# Mutations in a minibinder against DinB

The target is the damage-inducible protein DinB from Burkholderiales.

Target sequence: MTAASPFSSLFKYQAWANDAFLQALDTLHASDERHTAIRIMNHCHVVNLMFKGHLSGVPHGFSANNTLDTPTPQDLRTAMASVDSWYLNYAATVTATELAEPITFVFSDGDSGCMTREEMLLHVATHGTYHRGEVGRVLKQIKVAPPWDTFAVHLHQADPSRRLRA

Starting binder sequence: SDLSDEEQAEILEKAYAKLYEKQQKAFDKFYDAIYDIVQNAPPEKYDELFAEAAEKLTKESDKIWAANDKATADVTNEELIEAYMMR

Predicted starting complex, target first:
Amino acid sequence: MTAASPFSSLFKYQAWANDAFLQALDTLHASDERHTAIRIMNHCHVVNLMFKGHLSGVPHGFSANNTLDTPTPQDLRTAMASVDSWYLNYAATVTATELAEPITFVFSDGDSGCMTREEMLLHVATHGTYHRGEVGRVLKQIKVAPPWDTFAVHLHQADPSRRLRA
Amino acid sequence: SDLSDEEQAEILEKAYAKLYEKQQKAFDKFYDAIYDIVQNAPPEKYDELFAEAAEKLTKESDKIWAANDKATADVTNEELIEAYMMR
Repeated sequence: MTAASPFSSLFKYQAWANDAFLQALDTLHASDERHTAIRIMNHCHVVNLMFKGHLSGVPHGFSANNTLDTPTPQDLRTAMASVDSWYLNYAATVTATELAEPITFVFSDGDSGCMTREEMLLHVATHGTYHRGEVGRVLKQIKVAPPWDTFAVHLHQADPSRRLRA
Repeated sequence: SDLSDEEQAEILEKAYAKLYEKQQKAFDKFYDAIYDIVQNAPPEKYDELFAEAAEKLTKESDKIWAANDKATADVTNEELIEAYMMR
């Protein structure tokens, strides 16, 4: 059985959510909260790159779980979209046999780890959701509604035929 | 604030330990929902049903974070706060 269906849907949602959050951040005036939110989203990007490296068998090159600089929301949006597209393609093509394969790796703090490909994909998706929730809390501190409040509207705007299926 | 750095770190450690425990339970429910959808739903419904599960996880995560905000309200050391936020 291919596992493409559950992970394809997860990474479609993640790509939409990351894009929506970074678009929202791009519209805001400078503030400490905006800066922190960008830092959190960049942390997600670094982790996504680390696990892309583990899944691809290619060293990712990071020695920490974030970078020293803070990118603009526009640059980060472009960078994360590229990585999300990679995960979408990976999810569409990975086989059930591959998903069960364990991969050994080294965490950013130097500790050894071992996860299956399936566990890595689930980790990337849940890690992203965790930190978008954190960004949502930061944005609420400055009275900015997080994008997930409009997710159902987005689905019906992106595919209006959903209304006909009701 | 009158709280020492050690006292603030203890507050953060306790609050985040509880947050991680609750978040793990929320993730377990999310994972169970994904597998139930795969077993029982037609594939053309996957996008909608997974998005609903992700939305439920996001709403539960928001509640878990709100409780953390209350538990850490007296912490003012921004460097300590950021260290816990980037875990």

Every structure and outcome described here is a computed prediction, and none rests on a binding experiment.

## Phe30Trp and Ala51Arg

The first mutant combines Phe30Trp in binder helix 1 with Ala51Arg in helix 2. In the starting design, the initial baseline, Phe30 rests against target Leu10 and Thr126, and Ala51 against target Phe151 and Leu155. The pair is predicted to be harmful and is dropped. No reliable binding geometry emerges. Either larger side chain might crowd these mostly nonpolar patches.

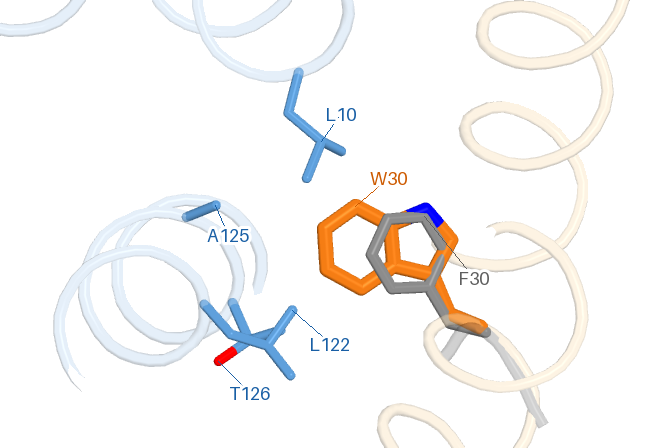
Phe30Trp is overlaid on the baseline pose near target Leu10 and Thr126, with the old side chain gray, the new one orange and target residues blue. In every panel, a dashed line is a polar contact in that particular model; the description keeps to bonds found in a majority of the models.

## Trp65Tyr

Binder Trp65, in helix 2, lies across target Tyr130, Gly133, Glu134 and Arg137. Replacing it with tyrosine is predicted to be very harmful, so tryptophan stays. The mutant cannot be placed with confidence; in this background, the binder may depend on the broad indole ring.

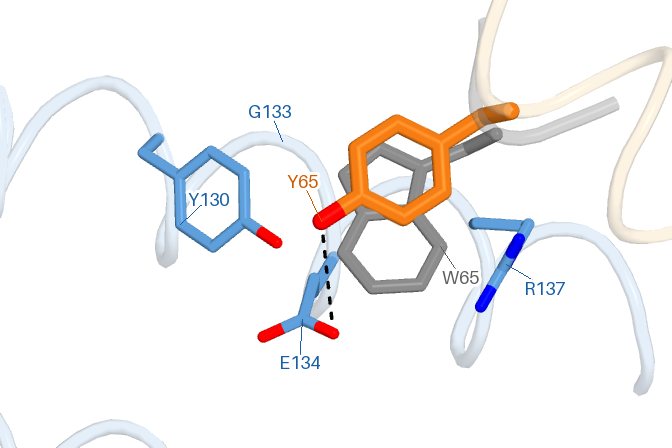
Trp65Tyr is shown beside target Tyr130, Gly133, Glu134 and Arg137.

## Phe27Tyr and Trp65His

Trp65His shrinks the same ring, while Phe27Tyr adds a hydroxyl to a helix 1 residue touching target Thr126 and Tyr130. The predicted effect is severely harmful, and neither is kept. With the pose uncertain, lost ring surface and a buried hydroxyl are both only possible causes.

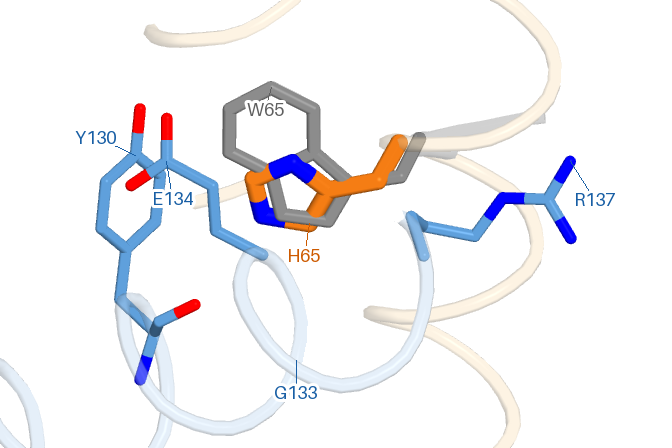
Trp65His is overlaid on the baseline pose near target Tyr130 and Arg137.

## Ile34Glu and Leu57Ile

Binder Ile34, in helix 1, grazes target Pro6, and Leu57, in helix 2, meets target Thr129. Together, Ile34Glu and Leu57Ile are predicted to be harmful, leaving the baseline unchanged. The new contacts are unresolved. A charge near nonpolar residues could be costly, as could a β-branched side chain at position 57.

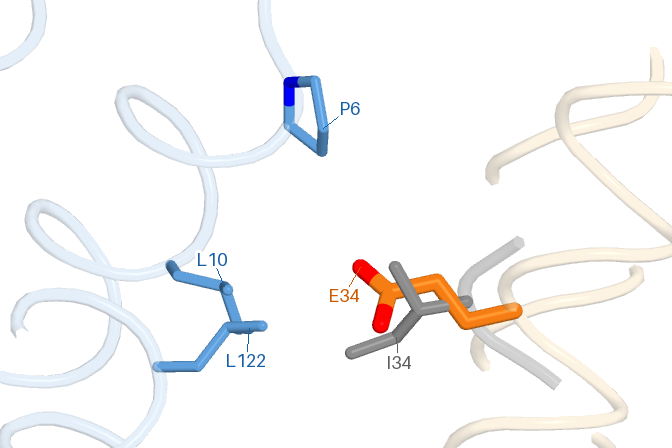
Ile34Glu appears with target Pro6, Leu10 and Leu122.

## Leu19Phe

Leu19Phe enlarges a helix 1 side chain that leans on target Tyr130. It is predicted to be harmful and is set aside. No dependable pose results, but a rigid ring may fit this spot less well than leucine.

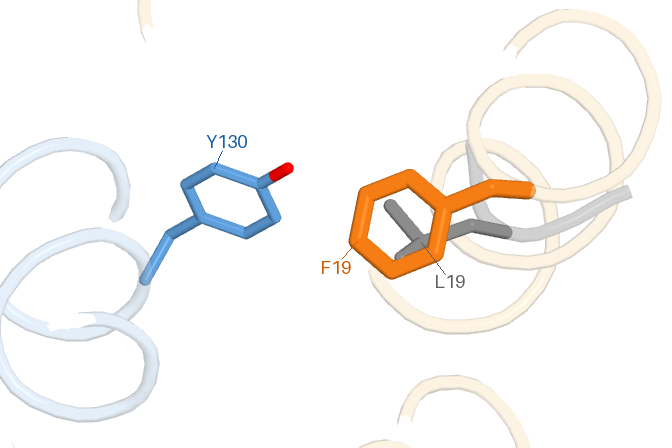
Leu19Phe is shown next to target Tyr130.

## Ser61Asn

Binder Ser61, in helix 2, only brushes target Tyr130. Ser61Asn is predicted to be harmful, and serine remains. The modelled complex is too uncertain to show why, though the short amide may lack a hydrogen-bond partner.

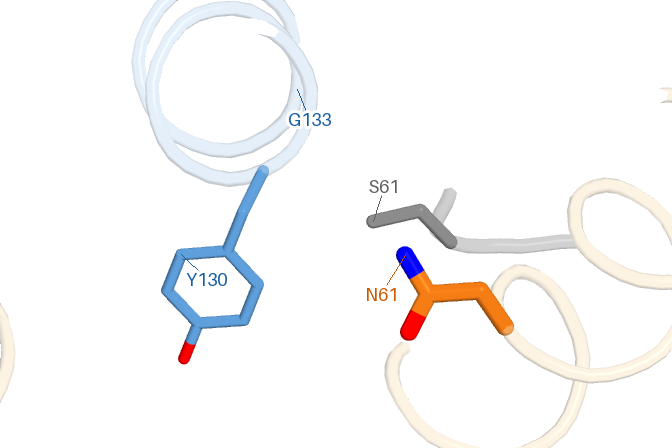
Ser61Asn is drawn with target Tyr130 and Gly133.

## Met85Trp and Met86Thr

These mutations alter the binder's C-terminal loop. Met85 contacts target Thr36 and Glu134; Met86 contacts target Arg39, Ile40 and His43 and forms a backbone hydrogen bond with target Asn65. The combination, predicted to be harmful, is discarded. It yields no trustworthy pose, perhaps because flexible methionines follow this surface better than a bulky ring or a short branched residue.

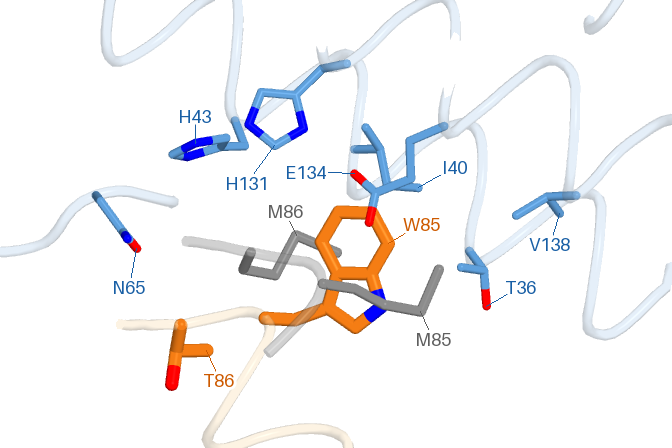
Met85Trp and Met86Thr are overlaid on the baseline pose near target Thr36, Ile40, His43 and Glu134.

## Glu78Phe

Binder Glu78, in helix 3, has no persistent contact with the target. Glu78Phe is predicted to be helpful, and this mutant becomes the baseline. The ring packs against target Asp32 and Thr36, plausibly adding buried surface while removing a negative charge near an acidic patch. Elsewhere, binder Tyr31 gains a hydrogen bond to target Thr126, binder Met85 trades target Thr36 for Val138, and binder Met86 loses its bond to target Asn65.

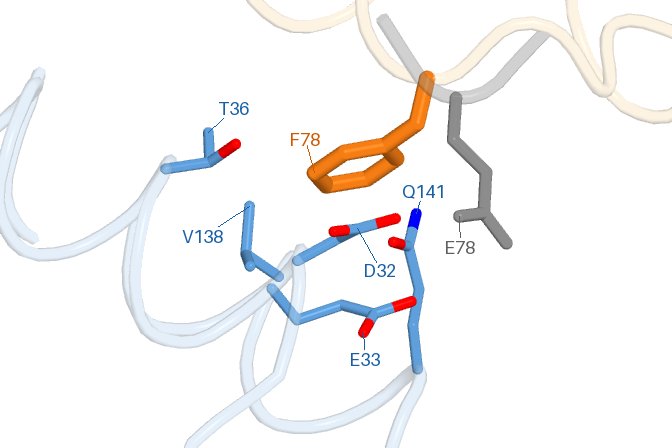
Glu78Phe is shown near target Asp32, Glu33 and Thr36, with the old binder overlaid on the new pose.

## Tyr46Ile and Phe50Tyr

In helix 2, binder Tyr46 now covers target Ala4, Ser5 and Pro6, while Phe50 touches target Leu10. Tyr46Ile with Phe50Tyr is predicted to be harmless but offers no clear gain, so the baseline stands. Ile46 scarcely reaches target Pro6, Tyr50 settles against target Pro6 and Ser9, and binder Asp62 loses a salt bridge to target Arg137. The shifted ring may offset the packing lost at position 46.

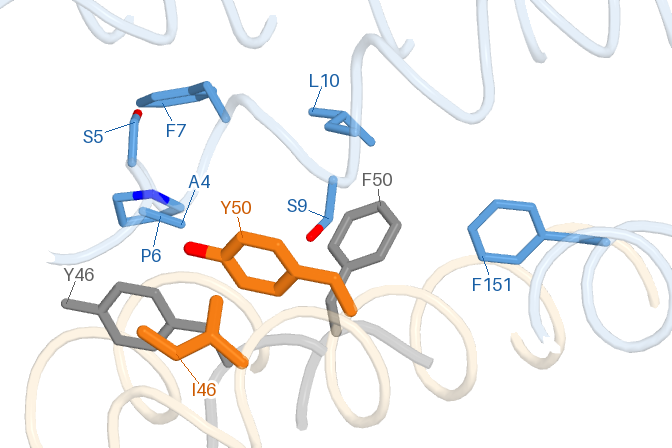
Tyr46Ile and Phe50Tyr appear with target Ser5, Pro6, Ser9 and Leu10.

## Trp65Tyr on the Phe78 baseline

Trp65Tyr recurs, with the binder's tryptophan now contacting target Tyr130, Glu134 and Arg137. Again it is predicted to be very harmful and is rejected. No convincing pose is found, suggesting that Phe78 cannot compensate for the smaller ring.

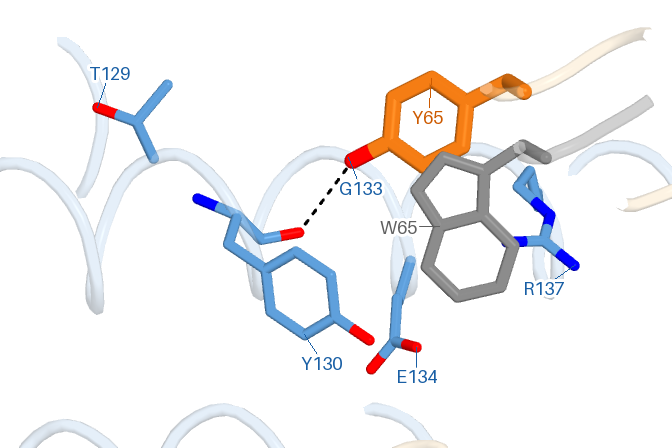
Trp65Tyr is drawn among target Tyr130, Gly133, Glu134 and Arg137.

## Ser61Arg

Ser61Arg replaces a binder serine that now lacks any steady target contact. The mutation is predicted to be helpful and joins the baseline. Arg61 packs against target Tyr130, so its length may provide a reach that asparagine lacks. Binder Phe30, Ile34 and Val38 gain contacts with target Thr129, Thr126 and Phe7, respectively. In exchange, binder Leu19 leaves target Tyr130, binder Tyr46 leaves target Ala4, and the Tyr31 hydrogen bond disappears.

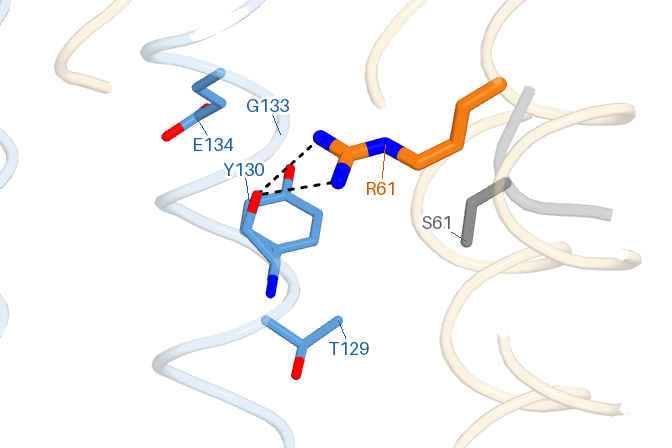
Ser61Arg is shown with target Thr129, Tyr130, Gly133 and Glu134.

## Trp65Gln and Phe78Tyr

Binder Trp65 now rests on target Arg137, and Phe78 on target Asp32, Glu33 and Thr36. Introducing Trp65Gln and Phe78Tyr is predicted to be strongly harmful, and neither is retained. Gln65 still touches Arg137 and Tyr78 hydrogen-bonds to Thr36, but binder Ile34 loses target Thr126. The polar bond may be a poor substitute for aromatic packing, although the two mutations' effects cannot be separated.

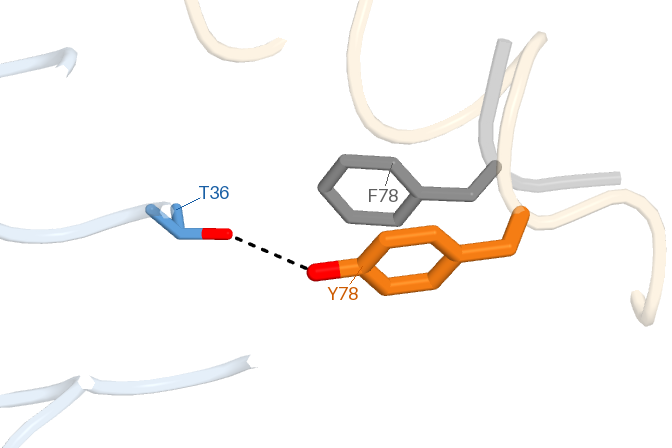
Phe78Tyr is shown beside target Thr36, with the old binder overlaid on the new pose.

## Phe27Leu and Glu82Ala

Phe27Leu removes the binder ring lying on target Thr126 and Tyr130, and Glu82Ala removes a helix 3 carboxylate hydrogen-bonded to target Thr36. This pairing is predicted to be very harmful, so the baseline holds. The binder's placement becomes uncertain, and either loss could be responsible.

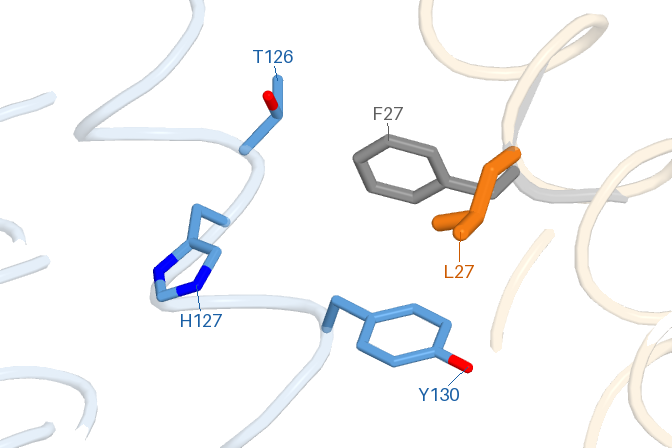
Phe27Leu is overlaid on the baseline pose near target Thr126, His127 and Tyr130.

## Tyr35Phe

Binder Tyr35, in helix 1, sits against target Leu122. Deleting its hydroxyl through Tyr35Phe is predicted to be harmful, and tyrosine is kept. Phe35 still touches Leu122, so the contacts do not explain the result.

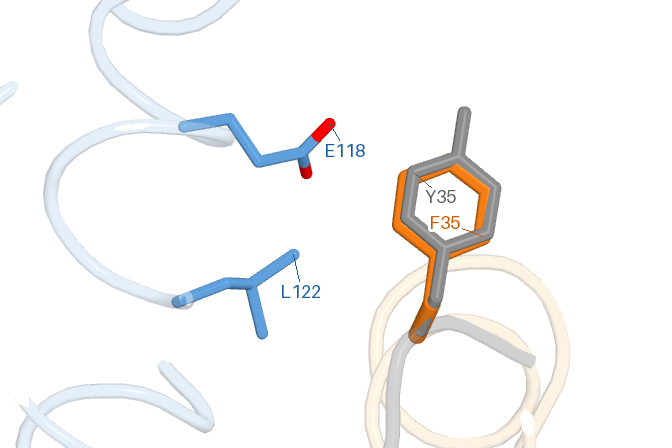
Tyr35Phe appears with target Glu118 and Leu122.

## Trp65Gln and Met85Tyr

Trp65Gln again replaces the ring on target Arg137, while Met85Tyr changes a loop residue that now only skims target Thr36, Glu134 and Arg137. The prediction is that they are very harmful together, and both are dropped. Each new residue packs against Arg137 and hydrogen-bonds to it, so extra polar contacts do not guarantee improvement. Gln65 features in two poor mutants, making it a suspect, but it is never tested alone.

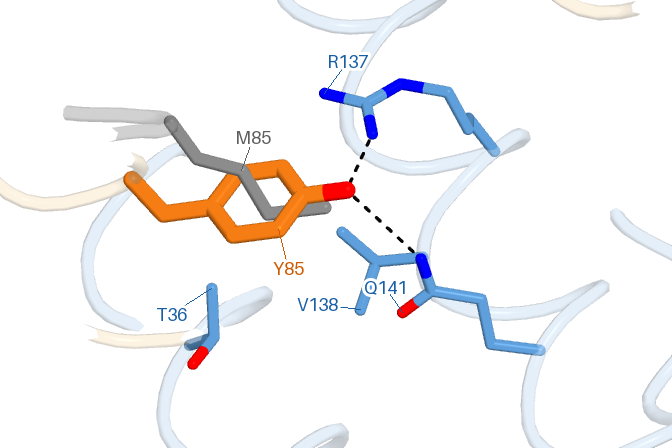
Met85Tyr is drawn with target Thr36, Arg137, Val138 and Gln141.

## Gln23Ile and Trp65Tyr

Binder Gln23, in helix 1, makes only glancing contact with target Tyr130, and Trp65 lies on target Arg137. Gln23Ile with Trp65Tyr is predicted to be very helpful, and both enter the baseline. Ile23 packs against Tyr130, and Tyr65 against target Gly133 and Arg137. Binder Tyr20 and Asp69 gain hydrogen bonds to target Glu134 and Gln141, respectively, and binder Ile81 takes over from Met86 on target Ile40.

Tyrosine at position 65 thus appears to depend on its surroundings. Ile23, Arg61 or both may support the region around Tyr130 well enough to make the indole unnecessary. Neither new mutation is tested alone on this baseline, so neither can take sole credit.

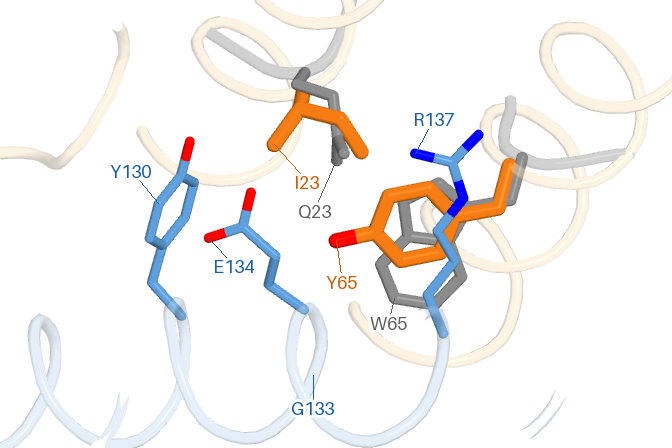
Gln23Ile and Trp65Tyr are shown with target Tyr130, Gly133, Glu134 and Arg137.

## Gln23Ile, Ser61Arg, Trp65Tyr and Glu78Phe together

This last mutant is the best design overall, with a confidently modelled interface and a large predicted improvement over the start.

Final binder sequence: SDLSDEEQAEILEKAYAKLYEKIQKAFDKFYDAIYDIVQNAPPEKYDELFAEAAEKLTKERDKIYAANDKATADVTNFELIEAYMMR

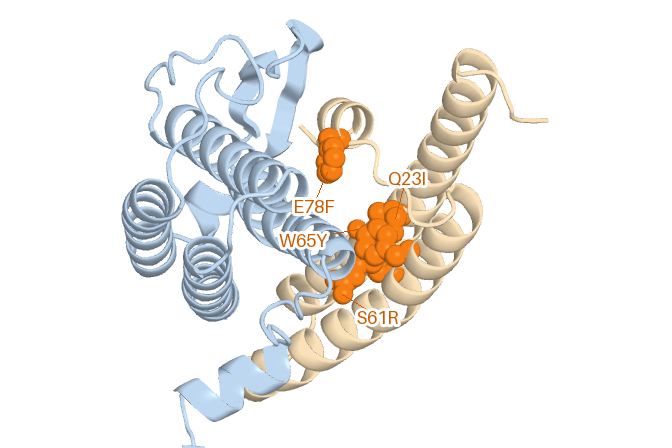
The final complex is shown with the target pale blue, the binder pale orange and side chains that differ from the start as orange spheres.

The predictions favor a nonpolar and aromatic face on binder helix 1, where Ile23, Phe27, Phe30, Tyr31, Ile34 and Tyr35 cover the target helix from Leu122 to Tyr130. In helix 2, Tyr46, Phe50 and a small Ala51 extend this face toward target Pro6 and Phe151. Position 61 does best with a long arginine, which ends up against target Gly133, and position 78 with phenylalanine against target Asp32, Glu33 and Thr36. Position 65 favors a large aromatic residue beside target Arg137, with tyrosine succeeding only alongside Ile23 and Arg61.

Complementary charges complete the modelled interface: binder Asp47, Asp69 and Glu82 pair with target Arg162, Arg137 and Arg39, respectively, and binder Arg87 with target Asp109 and Asp111. The loop methionines 85 and 86 lie among target His43, His127 and His131.

The predictions argue against the single binder mutations Leu19Phe, Tyr35Phe and Ser61Asn. Less certainly, because the evidence comes from paired mutations, they also disfavor histidine or glutamine at 65, replacing Phe27 or the loop methionines, and adding bulk or charge at 30, 34 and 51.